The target is a thioredoxin from the bacterial candidate phyla, a member of a family of small proteins that catalyse thiol–disulfide exchange.

Target sequence: MKEQESATADNPLSKALKSKRPVLADFGRGTCIPCKMMQPILEKLQKEYAGKAEVLIIDVGEYAALARKYKIMMIPTQIFFDPSGKEVYRHQGFMPEQDIIAQLKKMGVE

The site is a patch of loops and neighbouring helices, and the binder is a nanobody (VHH) of 113 residues.

Starting sequence: QVQLVESGGGLVQPGRSLRLSCAASGYNFRYHAMAWYRQAPGKQRELVASILTEDVIDYADSVKGRFTISRDNGKNTVYLQMNSLKPEDTAVYYCNVFNSDYWGQGTQVTVSS

Modelled complex:
């Protein structure tokens, strides 16, 4: 059995928090309708904010321990982290693109 | 208008089981965490169990291994299976939508010889 030698076995949020950039993490599930509505918004913003902010789509079923750690009580939930890794804001439910952009601006992104 | 209606409470002997149901209407709770709380006389209401998805569930330490929370999103209903009941489980059990003022009226569970 091959041993996993890399620290890249960390979850995607812990990896993104090491970037020292603002992080947006969307916690959801692919079968959830408002989560599906979030997906094209997040994919677009992921491209637009490349190098400026980390935009993550996190499946709560695949990352149940992470969802528990951040006390996700509704899906989808968006959590915003500053470059130091501190949570500064969260939103529950569908979050329109303009509201996401406004929050990122408040955090000094673009 | 949102309604939560609990049922399934009653008087049972120690060691027996009960299944509580919380039927919801007026709101789709499919994507919300749902919770069971209980309040014994003279005590504060305490969280018993919560469920976000079948993979994201929490229990109070006092009920772990004995109680199981589940949901049927097709019926907009949340369940609490209570096994190996003890006298200290005696309380009014309430269904609640996370982060809301929506509570059921409660259902009495009494565990006594």
């Amino acid at each position: 059995m091959k041993e996993q030698e890399s620290a890249t076995a960390d979850n995607p949020l812990s990896k993104a928090l090491k970037s020292k950039r603002p992080v947006l993490a969307d916690f959801g599930r692919g079968t959830c309708i408002p989560c599906k509505m979030m997906q094209p918004i997040l994919e677009k913003l992921q491209k637009e904010y490349a190098g400026k902010a980390e935009v993550l789509i996190i499946d709560v079923g695949e990352y149940a321990a992470l969802a528990r750690k951040y006390k996700i009580m509704m899906i989808p939930t968006q959590i915003f982290f500053d470059p130091s890794g501190k949570e500064v804001y969260r939103h529950q439910g569908f979050m329109p693109e303009q509201d996401i952009i406004a929050q990122l601006k408040k955090m000094g992104v673009e | 208008q949102v309604q939560l209606v609990e049922s399934g409470g009653g008087l049972v002997q120690p060691g027996r089981s009960l299944r509580l149901s919380c039927a919801a209407s007026g709101y789709n709770f499919r994507y919300h965490a749902m919770a069971w709380y209980r309040q014994a006389p003279g005590k504060q209401r305490e969280l018993v169990a919560s469920i976000l998805t079948e993979d994201v569930i929490d229990y109070a330490d006092s009920v772990k291994g004995r109680f199981t929370i589940s949901r049927d999103n097709g019926k907009n209903t949340v369940y609490l299976q209570m096994n190996s009941l003890k006298p200290e489980d005696t309380a009014v059990y309430y269904c609640n939508v996370f982060n809301s003022d929506y509570w059921g009226q409660g259902t009495q569970v009494t565990v006594s010889s």

Residues are numbered sequentially along each chain, not by an antibody scheme. On the target, Arg29, Cys32, Val60, Gly61 and the stretch from Lys71 to Ile75 lie in loops, while Ile33, Pro34 and Arg68 lie in helices. All structures and outcomes here are computed predictions, and none comes from an assay. Each variant makes a substitution in the binder and is compared with the baseline, the best design so far.

## Variant 1: Asp55Ser

The Asp55Ser form of the binder is predicted to grip the target less tightly. Asp55, in CDR2, forms a salt bridge with target Arg29 and rests against Gly61. Serine is shorter and uncharged, so losing the charge pair is a likely cause, although the variant cannot be placed reliably on the target.

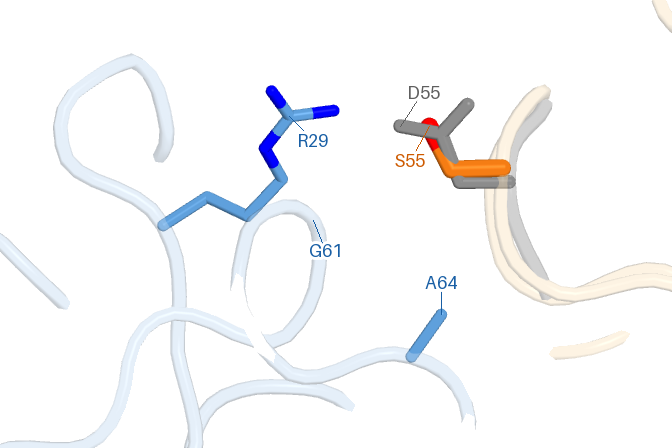
Asp55Ser, with the old side chain in gray, the new one in orange, and target Arg29, Gly61 and Ala64 in blue. The close-ups each come from a single predicted structure, whose polar contacts are dashed; some don't hold up in repeat predictions, and the text doesn't count them.

## Variant 2: His32Phe

For His32Phe, the predicted change in binding is a decrease. His32, in CDR1, lies against target Met74. Phenylalanine might seem a natural partner for methionine, but the resulting complex is uncertain. Histidine's smaller size or its polar ring nitrogens may matter here.

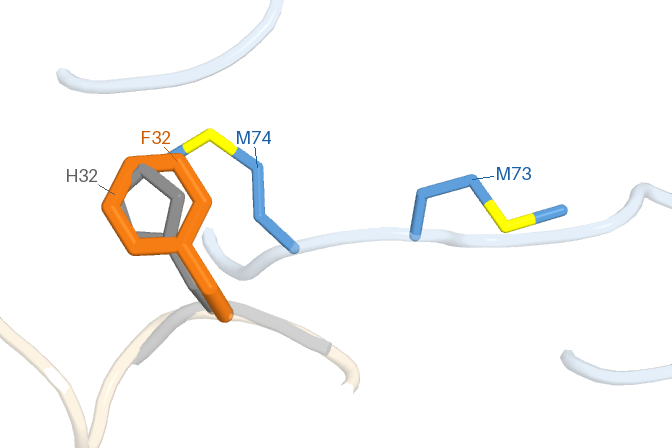
His32Phe beside target Met73 and Met74.

## Variant 3: His32Tyr

If His32Tyr is introduced, binding is expected to weaken greatly. Again no dependable arrangement replaces the histidine contact with target Met74. A polar hydroxyl does not rescue the six-membered ring, which suggests that room is limited.

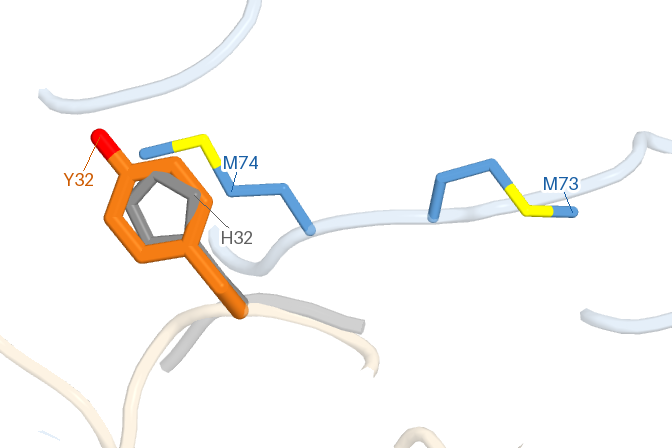
His32Tyr beside target Met73 and Met74.

## Variant 4: Tyr31Phe

Checked computationally, Tyr31Phe looks like a large downgrade. Tyr31, in CDR1, nestles against target Cys32, Pro34 and Ile75, hydrogen bonds to the backbone of Ile33, and pairs its own backbone with that of Ile75. Phenylalanine lacks only the hydroxyl, pointing to the Ile33 bond as important in this baseline, though the variant's contacts remain unresolved.

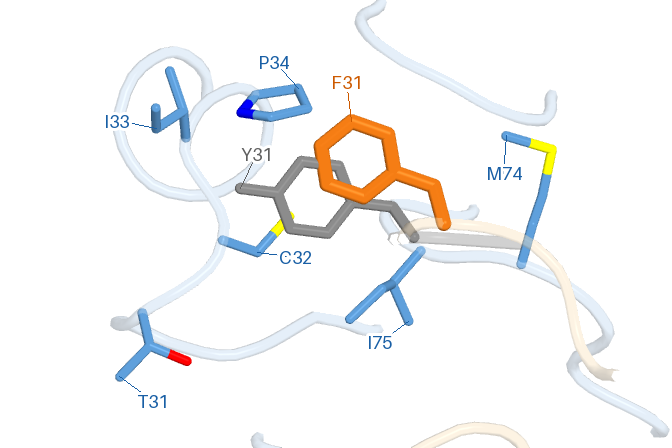
Tyr31Phe with target Cys32, Ile33, Pro34 and Ile75.

## Variant 5: Tyr31Arg

Tyr31Arg is worth a look because it severely impairs predicted binding. The complex cannot be modelled with confidence. A flexible, charged side chain is probably a poor replacement for a flat ring on the largely nonpolar surface of target Cys32, Pro34 and Ile75.

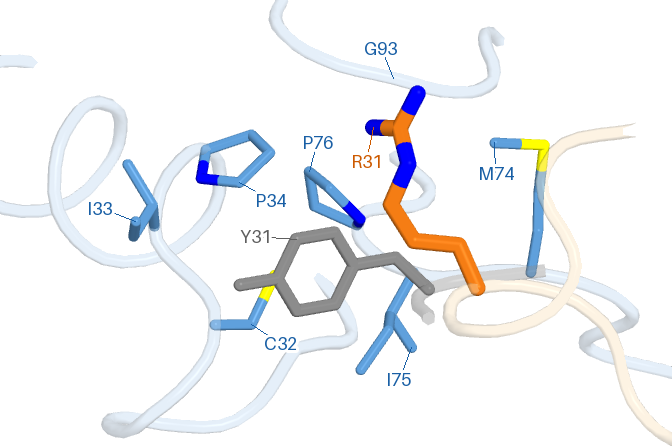
Tyr31Arg near target Cys32, Ile33, Pro34 and Ile75.

## Variant 6: Asp55Lys

With Asp55Lys in place, the target is predicted to be engaged far worse than by the baseline. A positive charge replaces the negative partner of target Arg29, and no clear binding mode emerges. Repulsion on top of a lost salt bridge could explain why lysine costs more than serine.

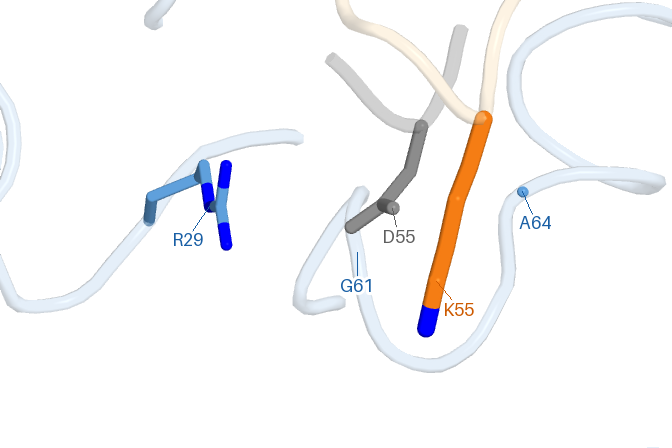
Asp55Lys with target Arg29, Gly61 and Ala64.

## Variant 7: Thr53Lys

The Thr53Lys form is predicted to hold the target much less tightly. Thr53, in CDR2, only grazes target Arg29, Val60 and Ile75. The variant's placement is uncertain, but a long, positive side chain may crowd this spot or be repelled by Arg29.

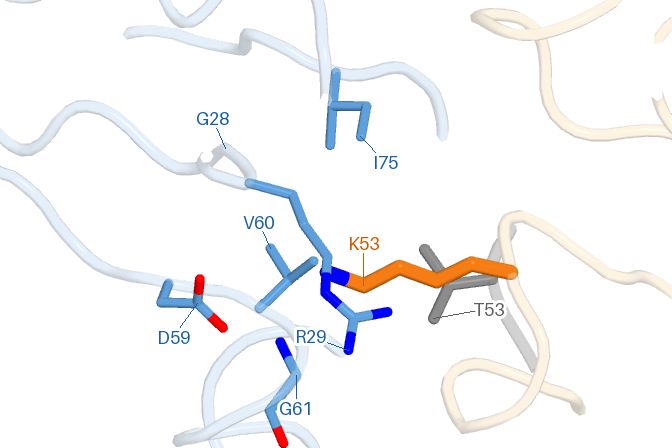
Thr53Lys laid onto the baseline's pose, near target Arg29, Asp59, Val60 and Ile75.

## Variant 8: Asp58Gly

For Asp58Gly, computed binding decreases. Asp58, in CDR2, sits against target Arg68, where its negative charge is a sensible match. Glycine removes the side chain and loosens the backbone; either could contribute, and there is no trustworthy structure to decide between them. The starting design is still the baseline.

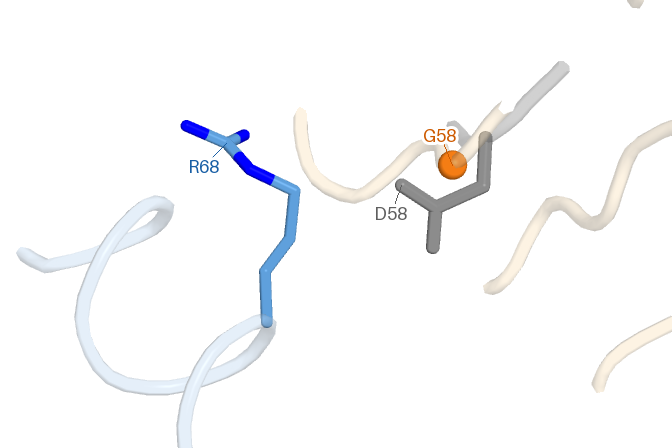
Asp58Gly beside target Arg68.

## Variant 9: Phe98Lys

If Phe98Lys is introduced, binding is expected to improve. Phe98, in CDR3, hardly reaches target Met73, whereas lysine settles against it. Lysine carries a flexible hydrocarbon stem beneath its charge, which may follow the methionine better than a rigid ring can. This variant becomes the baseline.

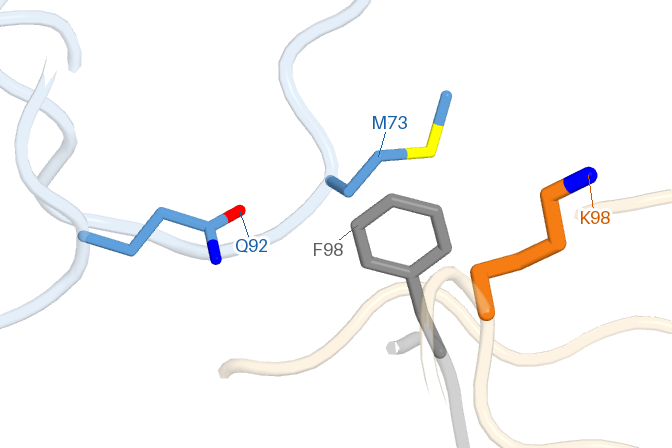
Phe98Lys with target Met73 and Gln92.

## Variant 10: Ala33Trp

In the computed comparison, Ala33Trp looks like a large upgrade. Ala33, in CDR1, touches target Met73 and shares a backbone hydrogen bond with it. Tryptophan keeps both interactions and also reaches target Val60, Ala67, Ile72, Met74 and Ile75, apparently covering hydrophobic surface that alanine leaves unused.

The binder also shifts. Its His32 gains contact with target Met73, Val56 with target Arg29, and Asn99 with target Lys71. Meanwhile its Leu52 leaves target Ile72 and Met74, and Asp55 leaves target Gly61. The benefit may therefore reflect the rearrangement as well as the ring. Trp33 joins Lys98 in the baseline.

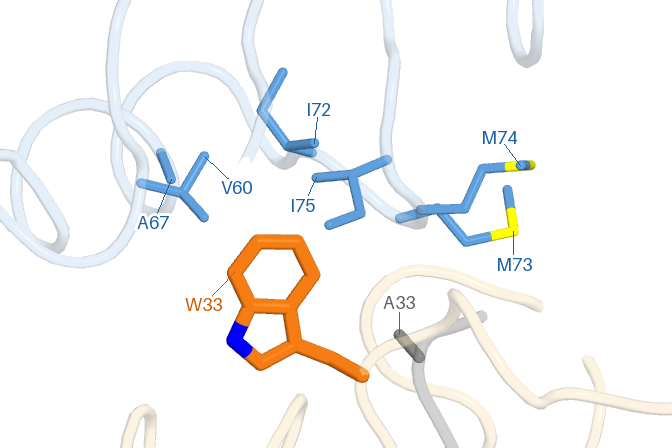
Ala33Trp among target Val60, Ala67, Ile72, Met73, Met74 and Ile75.

## Variant 11: Trp33Phe

Trp33Phe is worth a look because it improves predicted binding. Phenylalanine retains contact with target Val60 and Ile72 and the backbone bond to Met73, but gives up the packing against Ala67, Met73, Met74 and Ile75. Binder Val56 gains contact with target Gly61. The contacts alone do not explain the improvement; perhaps the smaller ring fits with less strain. The baseline now carries Phe33 and Lys98.

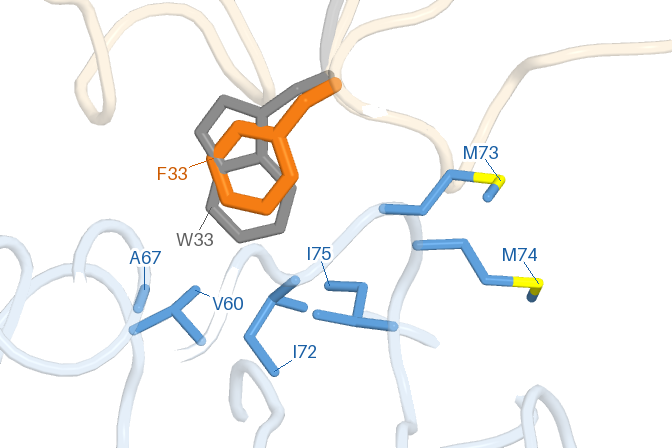
Trp33Phe among target Val60, Ala67, Ile72, Met73, Met74 and Ile75.

## Variant 12: Asp55Tyr

With Asp55Tyr in place, modelled engagement is far worse than the baseline's. The salt bridge to target Arg29 gives way to a glancing contact. Together with serine and lysine, tyrosine suggests that negative charge is what this position supplies.

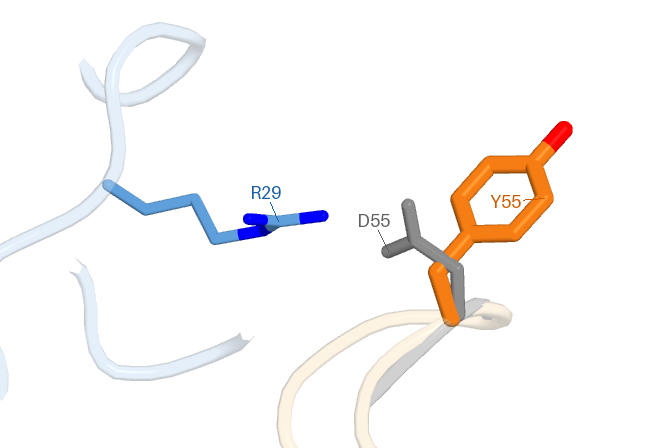
Asp55Tyr beside target Arg29.

## Variant 13: Tyr31Asp

The Tyr31Asp form is predicted to grip less tightly. The backbone bond to target Ile75 survives, but the ring's packing against Cys32, Pro34 and Ile75 disappears, and binder Ser100 loses touch with target Met73. Tyr31 no longer bonds to target Ile33 in this baseline, so the result suggests that the ring has value of its own.

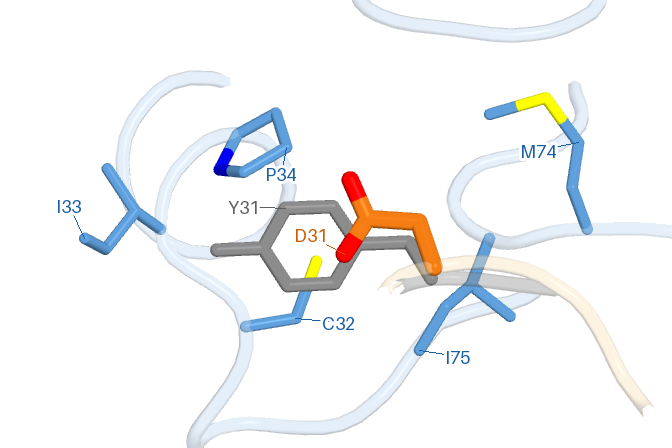
Tyr31Asp with target Cys32, Ile33, Pro34 and Ile75.

## Variant 14: Leu52Glu

For Leu52Glu, the predicted change in binding is a large decrease. Leu52, in CDR2, leans on target Ile75, while the glutamate variant finds no reliable position. Bringing a carboxylate onto a nonpolar surface probably strips it of water without offering a partner in return.

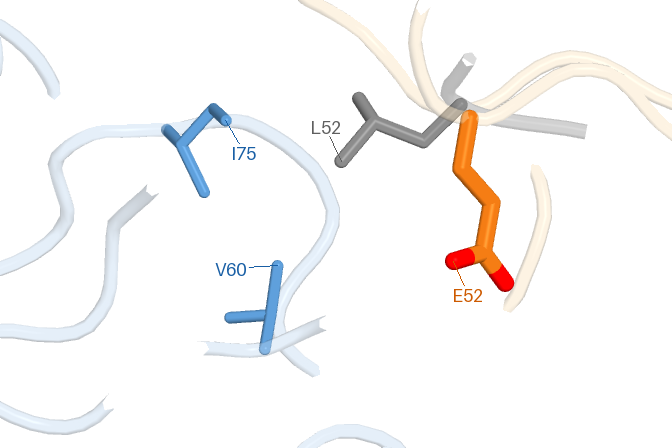
Leu52Glu near target Val60 and Ile75.

## Variant 15: Ser100Ile

If Ser100Ile is introduced, binding is expected to weaken sharply. Both side chains at this CDR3 position contact target Met73, but with isoleucine, binder His32 loses its own contact with that methionine. The branched side chain may disturb the local fit, though this modest change does not fully explain so large a drop.

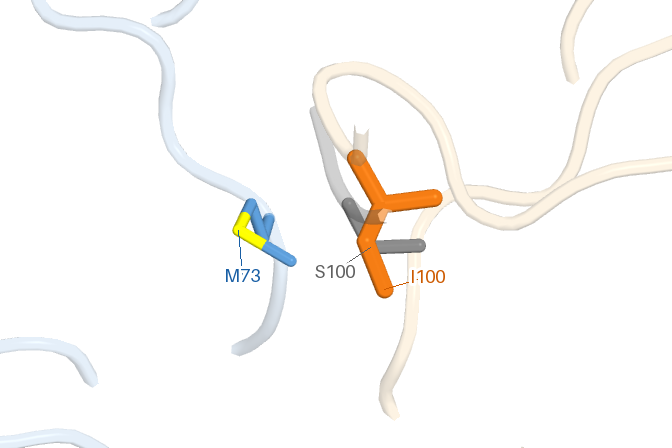
Ser100Ile beside target Met73.

## Variant 16: Thr53Ile

Checked computationally, Thr53Ile looks like a downgrade. Isoleucine makes fuller contact with target Arg29 than threonine does, but binder Phe33 comes away from target Val60. As with lysine, extra bulk may be the difficulty, here apparently costing a more useful hydrophobic contact.

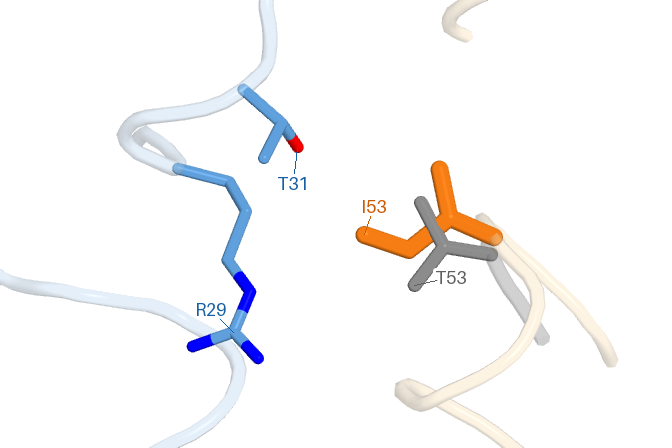
Thr53Ile with target Arg29 and Thr31.

## Variant 17: Leu52Ser

Leu52Ser is worth a look because it greatly impairs predicted binding. Serine is small and polar, unlikely to reproduce leucine's contact with target Ile75, and the complex is poorly defined. Since glutamate also fares badly, loss of the hydrophobic side chain is the simplest shared explanation.

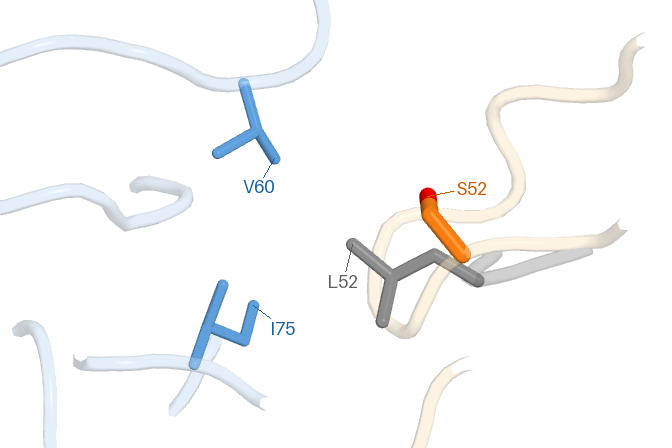
Leu52Ser laid onto the baseline's pose, near target Val60 and Ile75.

## The resulting design and what the target favors

The best design carries Ala33Phe, reached by way of tryptophan, and Phe98Lys. It is predicted to bind far better than the starting design, and its interface is modelled with confidence.

Final sequence: QVQLVESGGGLVQPGRSLRLSCAASGYNFRYHFMAWYRQAPGKQRELVASILTEDVIDYADSVKGRFTISRDNGKNTVYLQMNSLKPEDTAVYYCNVKNSDYWGQGTQVTVSS

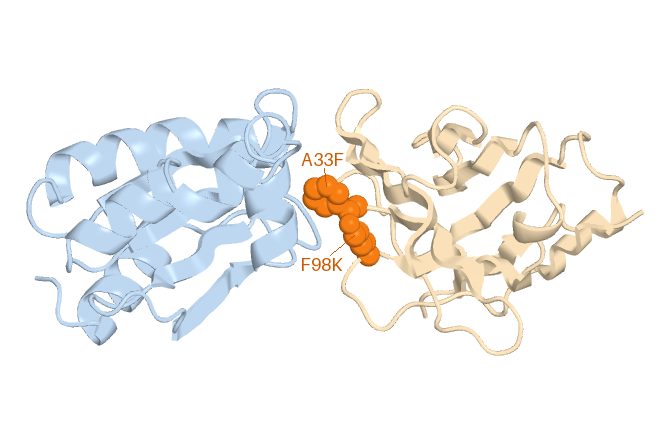
The whole final complex, with the target in pale blue, the binder in pale orange, and the side chains that differ from the start as orange spheres.

The predictions favor a binder that covers the target's hydrophobic surface and pairs with its exposed backbone. In CDR1, that means tyrosine at 31 against target Cys32, Pro34 and Ile75, histidine at 32 against target Met73 and Met74, and an aromatic ring at 33 against target Val60 and Ile72, with phenylalanine preferred to tryptophan. Backbone hydrogen bonds tie binder positions 31 and 33 to target Ile75 and Met73, respectively.

In CDR2, the predictions favor hydrophobic Leu52 against target Ile75, a compact Thr53, and aspartates at 55 and 58, which form salt bridges with target Arg29 and Arg68 in the final model. In CDR3, they favor lysine over phenylalanine at 98 and a small serine at 100 beside target Met73. Binder Val56 contacts target Arg29 and Gly61, and binder Asn99 contacts target Lys71 and Met73 while bonding to the Ile72 backbone, but neither is tested by substitution.

The changes to avoid, on these predictions, are removing either acidic side chain, making position 52 polar, replacing Tyr31 even with phenylalanine, and adding bulk at 32, 53 or 100.